Biochemist: How does an antibody grip a site that combines a hydrophobic pocket with acidic surroundings? The target is a DUF1415 domain-containing protein from the Bacteroidota/Chlorobiota group.

Target sequence: MAHSNVVTETQNWIRSVVIGCNFCPFAAKAMLRNTIRYTVMADCTTEQALDGLTEEFRLLSENDSIETSFLIFEHSFANFDNYLDIVHLAESVAASKSWKGIFQVAGFHPEYCFEGEDADDPANFTNRSMYPMFHILRERSITAAVEHFPNTDTIPERNIEYAQGKGLKYMELLRASCFAS

Starting Fv: VH: QVQLVQSGAEVKKPGSSVKVSCKASGGSFKLRLVSWVRQAPGQGLEWMGWIDAHYGITNYAQKFQGRVIITADESSNTAYMELNSLKSEDTAVYYCAKIRKYDLGWLPGYTTIWLDIWGQGTMVTVSS VL: DIVLTQTPLSLPVSLGDQASISCRSSQSLQDSFGANFLHWYLQKPGQSPKLLIYKASYRYSGVPDRFSGSGSGTDFTLKISRVEAEDLGVYFCSQFFEDTPITFGAGTKLELK

The predicted pose of the binder on its target:
């Protein structure tokens, strides 16, 4: 119950932004199949966040019915620069000998800004989630998605063009609509 | 618009060092990933190294290992390249170039990455 | 290091000609998702390089549609459907397949006959 708004708002974001703007054509399938796991950490240190990540890796390894997972930080890593530090560490854990070739970690953050972009670029909204979080993906699920959709290499460019075409104000209002009342 | 403005031309003697600056200006832009590339007169482009200014991580081309030092100062939004023990074959135009990176969050291997905006270049002449 | 071999090194043209420049990589630049991390730059006389084509086939913002890129894996081609005077200069392919090192082709000089 304490986490119901965090997960609900994240799900609203996935429906309205990710699926609604077609930023990830595979997200609708995962939502319909109810194969997305959500884990909320209310307040944590960097070490606790990385322990949580390792636990998510282990859980996914043991449970094939879960396709992908979000590790969501309700009250931690609100500063984007601090968040970048833990994303870098999380990617290192995924690349370690224990997990190499099994999982990938992607970052999402309310103030996400792509490297070398202006903070006001609407393209940043492809990654501006409601909370700081890690998206944990199975490499085999990514491979299967690529084989099923022959033009997946065009998705980043399409997303940039779409978001820039809609403009900053539109993307801001769309994201804001994902908050629970 | 983001621009990369480099320090002016330099004339150096063999055995000395040069330090070229590269300042990002315009927009609400914080310098992160910067690459250094040089071009000898009439020649092609040669990568020297890059820095991630946030993490302080550098990577140098093998050819320049031990002679090049790339640094950054986040407070001034400026990157630097220092080349030591200069030789006449180090005569070149030295460019900084911003690395642009876009990661698709649902498919993280779908990264778009390239050298985006280049500085105007800094001519370094090494002669006795 | 990944070696990029451009051909030809010099390409004399008349204005209005079609031009074709090849770049061959010593190893595949294609990742497991099918994206090719090969980019094309134009350096006009007295200027710094400017991006034309990224990821083998995508035109950078503001690049005219007479420029097109193609290829995958190890073999890549840049085409100019009708050469204009502003297209003259040196064309470089470049790869950024992994974090490092970045490498460049030797360049192809597009010049008037």

Structural biologist: It has to bury nonpolar surface without stranding charges away from water. Every structure and outcome here is computed, and none is measured. Binder residues carry HC or LC for heavy or light chain, target residues have no prefix, and numbering is sequential along each chain. The baseline is the best design so far.

Biochemist: What happens in the first trial, LC K55Y in CDR-L2?

Structural biologist: The modelled interaction gets much weaker. The lysine forms a salt bridge with E157, which neutral tyrosine cannot replace. That is a plausible cause, but the variant cannot be placed reliably on the target. The starting design remains the baseline.

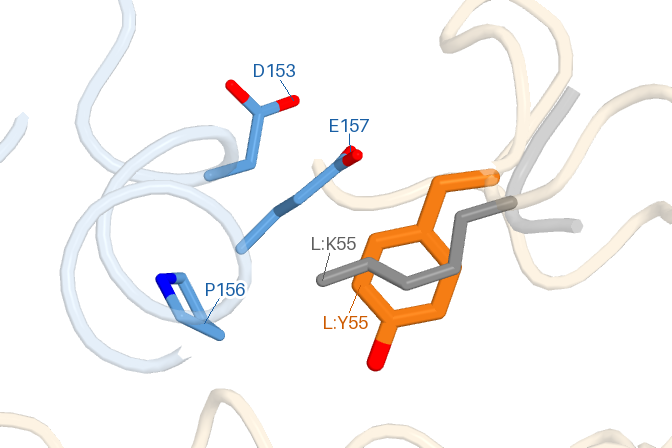
LC K55Y is shown with the old side chain gray, the new one orange, and target D153, P156 and E157 blue. The close-ups each come from a single predicted structure, whose polar contacts are dashed; the text counts only contacts that most of the models share.

Biochemist: What about HC G105D in CDR-H3 with LC A35Y in CDR-L1?

Structural biologist: That is a large predicted loss, so neither stays. HC G105 lies close to A106, F108, N127, H135 and L137, while LC A35 grazes D153. Aspartate may crowd that largely nonpolar space, but with paired substitutions and no dependable model of the complex, neither can be singled out.

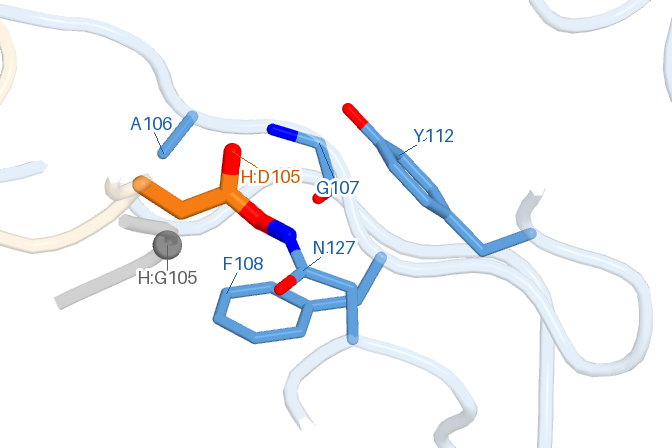
HC G105D is shown with target A106, F108 and N127.

Biochemist: And HC D103T, in CDR-H3?

Structural biologist: The modelled interface improves greatly, making this the baseline. The aspartate's backbone hydrogen-bonds to N127, whereas threonine only brushes F114 and N127. Elsewhere, LC K55 gains packing against E157. Those contacts hardly explain the size of the gain; removing a negative charge near an acidic target may matter more.

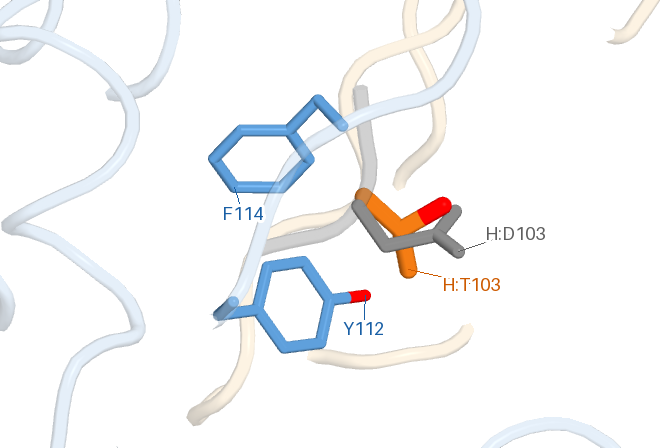
HC D103T appears beside target Y112 and F114.

Biochemist: How does HC R100L fare in the same loop?

Structural biologist: Predicted binding is essentially unchanged, and arginine stays. Leucine gives up the salt bridge to E117 but rests against both G116 and E117, so packing may compensate for the lost charge pair.

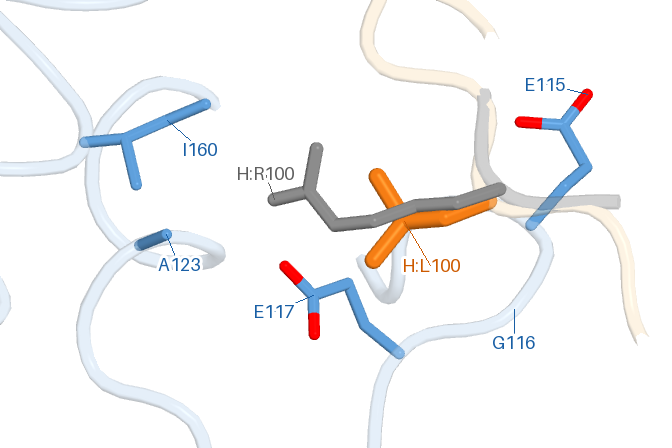
HC R100L is drawn with target E115, G116 and E117.

Biochemist: Suppose HC G105F is paired with LC A35Y?

Structural biologist: The pair is computed to be highly unfavorable and is dropped. In the baseline, the HC G105 backbone hydrogen-bonds to H135, and LC A35 skims D153. The variant has no trustworthy bound arrangement. Phenylalanine may not fit, but both trials at this glycine include LC A35Y, which could account for both losses.

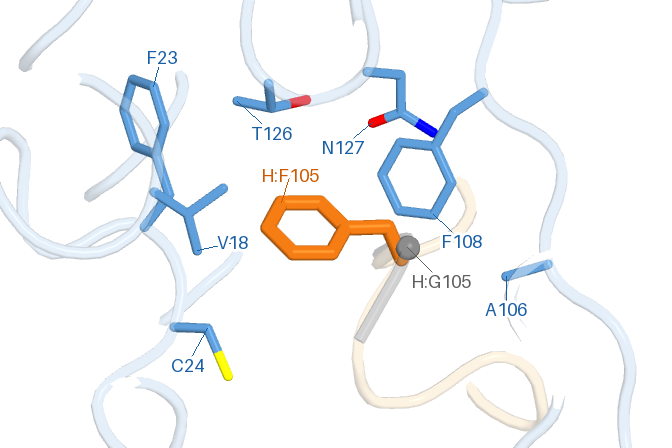
HC G105F is shown among target V18, F23, F108 and N127.

Biochemist: What does HC W106I do in CDR-H3?

Structural biologist: It is predicted to diminish binding, so tryptophan stays. Its broad ring system contacts I14, V18, C24, A27, F70, F108 and H135. Isoleucine reaches only C24 and F108, probably leaving the hydrophobic pocket underfilled. A backbone hydrogen bond from HC S28 to D118 also disappears.

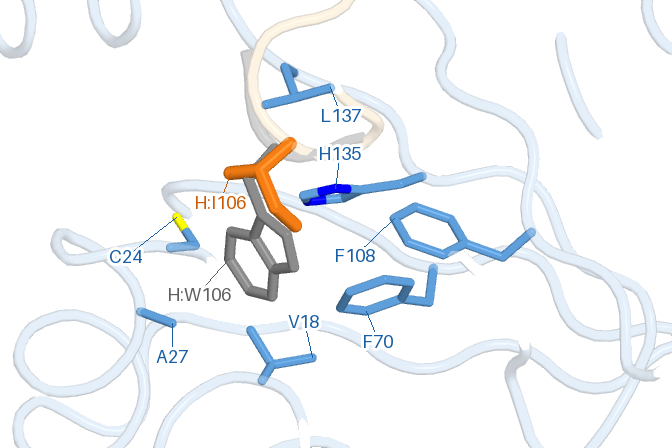
HC W106I is shown with target V18, C24, F70, F108 and H135.

Biochemist: And HC Y110L, further along that loop?

Structural biologist: This is a predicted gain, and leucine joins the baseline. Tyrosine lies against T152, D153 and P156 and hydrogen-bonds to the D153 backbone. Leucine instead meets T152, I155 and P156, suggesting that a branched aliphatic group suits this patch better.

Neighbors shift too. HC T112 gains a hydrogen bond to E157 and HC L107 trades F26 for C24, while HC L104 loses its I155 packing and HC G109 its backbone hydrogen bond to Q104.

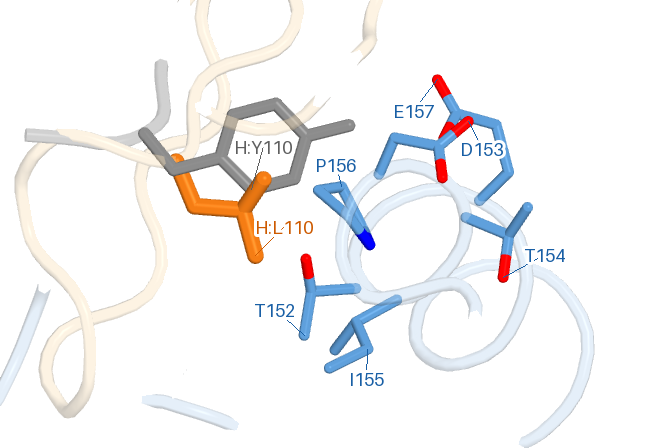
HC Y110L appears with target T152, D153, I155 and P156.

Biochemist: What comes of HC I57E in CDR-H2 with LC S32F in CDR-L1?

Structural biologist: The modelled interaction gets stronger, and both are carried forward. Isoleucine scarcely reaches H88, whereas glutamate hydrogen-bonds to it. Serine only grazes V146, whereas phenylalanine covers T143 and V146. HC T103 also gains a backbone hydrogen bond to N127, and HC L107 loses its C24 packing. Both substitutions look chemically complementary, but this trial cannot divide the credit.

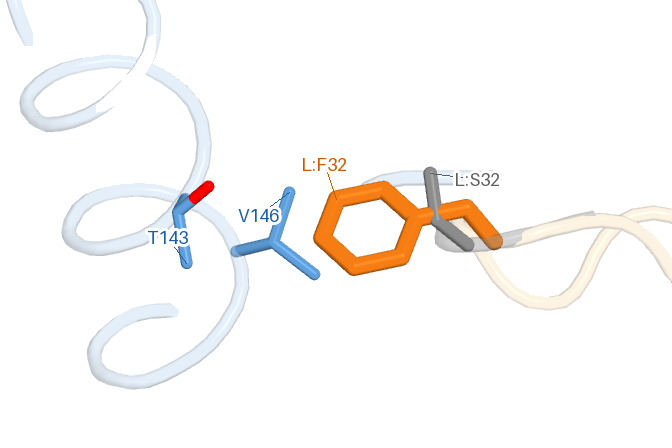
LC S32F is drawn beside target T143 and V146.

Biochemist: What if that position then changes again, with LC F32L?

Structural biologist: The modelled interface is about as good, and the baseline keeps phenylalanine. Leucine retains V146 but loses T143, while HC L104 and HC L107 pick up C24. An aromatic ring seems dispensable here.

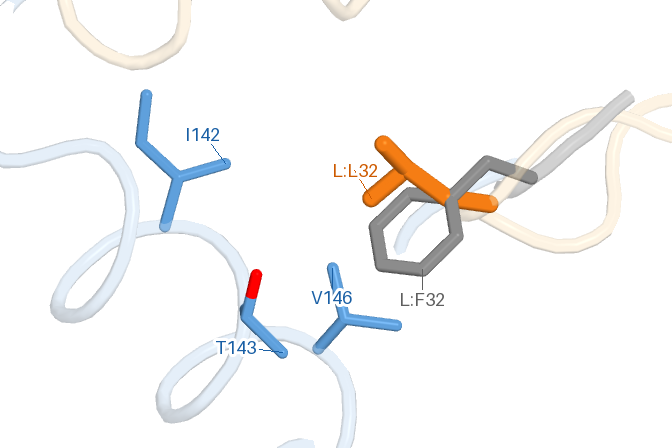
LC F32L is shown with target I142, T143 and V146.

Biochemist: How about HC L110G with HC D116N, both in CDR-H3?

Structural biologist: The modelled interface deteriorates sharply, and neither is kept. Glycine gives up leucine's packing on T152, I155 and P156, leaving a faint touch on P156. HC L104 and HC L107 move onto that patch, but HC K98 loses packing on G116, HC P108 loses A106, and HC T112 loses its hydrogen bond to E157. The missing leucine is the likelier cause, since HC position 116 has no persistent target contact with either side chain, though it could affect loop shape.

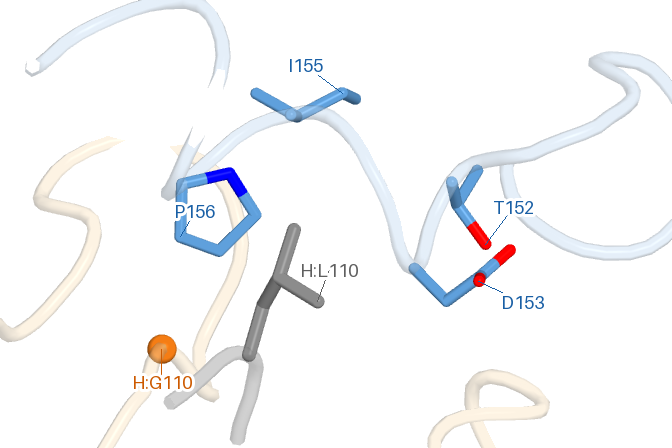
HC L110G appears with target T152, I155 and P156.

Biochemist: And HC F29M in CDR-H1 with LC Y58K in CDR-L2?

Structural biologist: Together they are computed to be roughly neutral, so the baseline stands. Methionine keeps phenylalanine's contact with G116 and adds E117. Lysine lies against E157 as tyrosine does, with no salt bridge appearing despite the opposite charges.

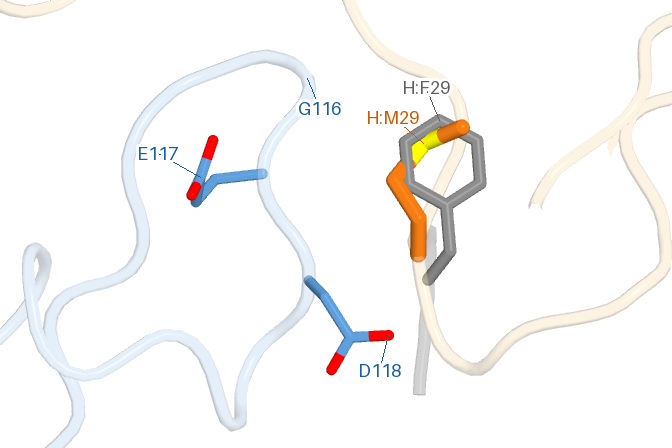
HC F29M is drawn with target G116, E117 and D118.

Biochemist: What is the effect of HC L104R in CDR-H3?

Structural biologist: It brings a large predicted loss and is discarded. Leucine sits loosely near F23, N127, I155 and N159, while arginine leans on P156. HC W106 gains contact with W13, and the LC F33 backbone gains hydrogen bonds to T152 and D153, but HC S28 loses its hydrogen bonds to D118 and A119. A long, charged side chain in this partly nonpolar space may shift the whole binder.

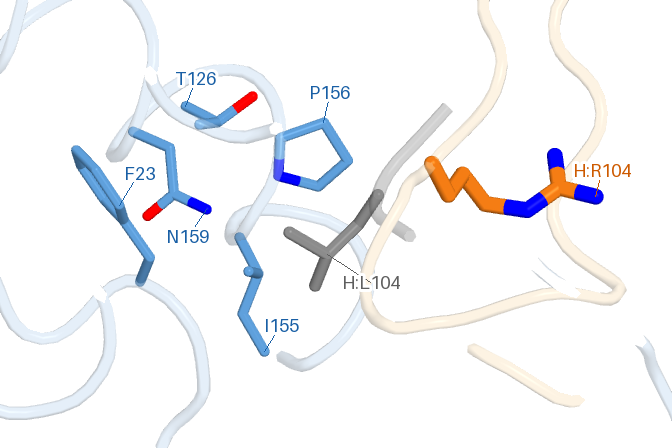
HC L104R is shown among target F23, I155, P156 and N159.

Biochemist: What about HC R100Q?

Structural biologist: The modelled interaction holds about level, and arginine remains. Glutamine gives up salt bridges to E117 and D121, but contacts G116 and E117 and hydrogen-bonds to the E115 backbone. As with leucine, the result suggests that this position does not need a charge.

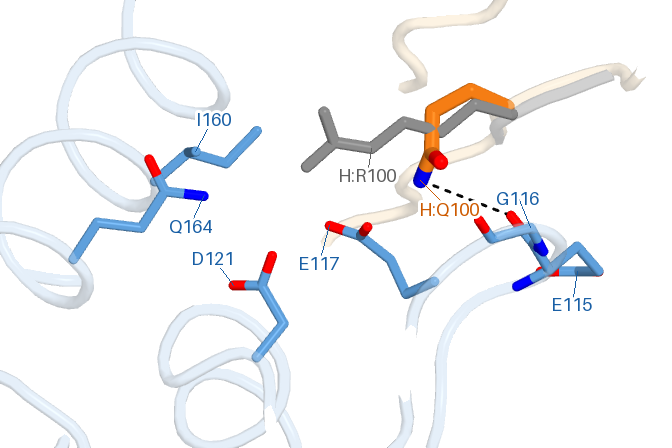
HC R100Q appears with target E115, G116, E117 and D121.

Biochemist: And HC F29M on its own?

Structural biologist: There is no clear predicted change, so phenylalanine stays. Methionine extends the contact from G116 to E117 and D118, while HC S28 loses hydrogen bonds from its backbone to D118 and to the A119 backbone. These changes may cancel.

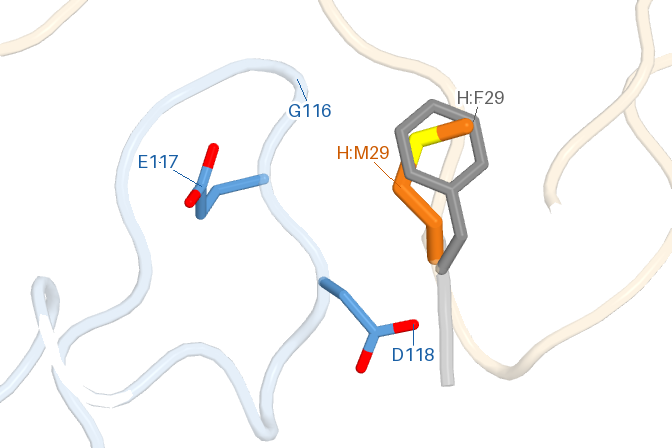
HC F29M is shown beside target G116, E117 and D118.

Biochemist: How does HC L110R fare?

Structural biologist: It is computed to be unfavorable, and leucine is retained. Arginine only brushes P156, abandoning the packing on T152 and I155. HC L104 gains I155 and P156, but hydrogen bonds from HC Y102 to N159 and from the HC T103 backbone to N127 vanish. Despite nearby acids, this patch seems to prefer nonpolar packing.

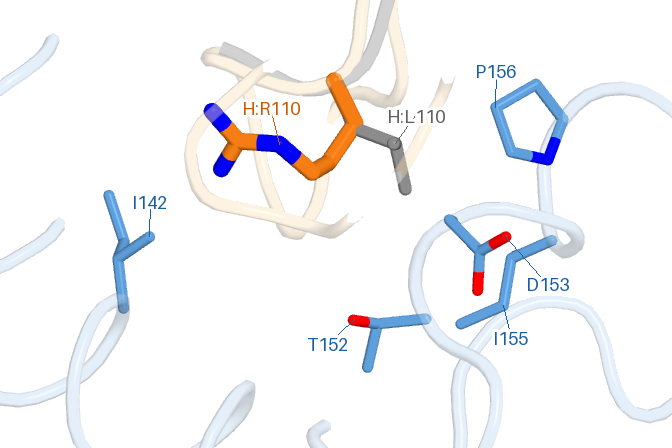
HC L110R is drawn with target T152, D153, I155 and P156.

Biochemist: Which design is best overall?

Structural biologist: The one carrying HC I57E, HC D103T, HC Y110L and LC S32F. It shows a large predicted gain over the start, and its interface is modelled with confidence.

Final Fv: VH: QVQLVQSGAEVKKPGSSVKVSCKASGGSFKLRLVSWVRQAPGQGLEWMGWIDAHYGETNYAQKFQGRVIITADESSNTAYMELNSLKSEDTAVYYCAKIRKYTLGWLPGLTTIWLDIWGQGTMVTVSS VL: DIVLTQTPLSLPVSLGDQASISCRSSQSLQDFFGANFLHWYLQKPGQSPKLLIYKASYRYSGVPDRFSGSGSGTDFTLKISRVEAEDLGVYFCSQFFEDTPITFGAGTKLELK

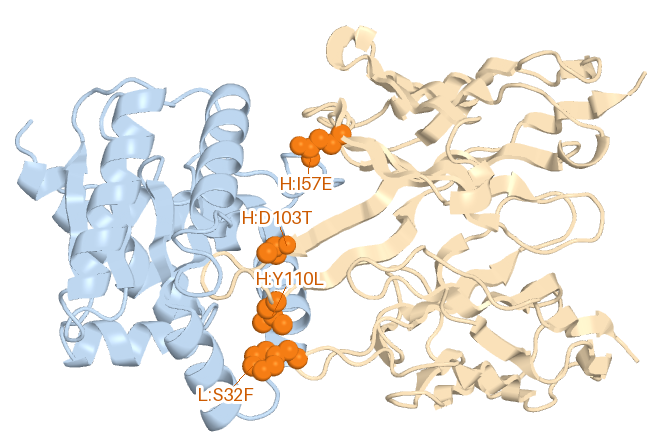
The final complex has the target pale blue, the binder pale orange, and side chains that differ from the start as orange spheres.

Biochemist: So what does this target want from a binder?

Structural biologist: The predictions favor a hydrophobic CDR-H3 tip, with a large aromatic at HC W106 filling the pocket, aliphatic HC L110 against I155 and P156, and neutral threonine over aspartate at HC position 103. HC Y102 and HC P108 also pack extensively, though neither is varied. Around the edge, they favor positive LC K55 beside E157, and the combination of a hydrogen-bond acceptor at HC E57 with phenylalanine or leucine at LC position 32. HC positions 29 and 100 tolerate the alternatives tried.

They argue against shrinking HC W106, putting tyrosine at LC position 55, or placing arginine at HC positions 104 or 110. Keeping HC G105 and LC A35 small and avoiding HC L110G also look prudent, although that evidence comes from paired substitutions. Acidic as this site is, added positive charge brings no predicted gain in these trials.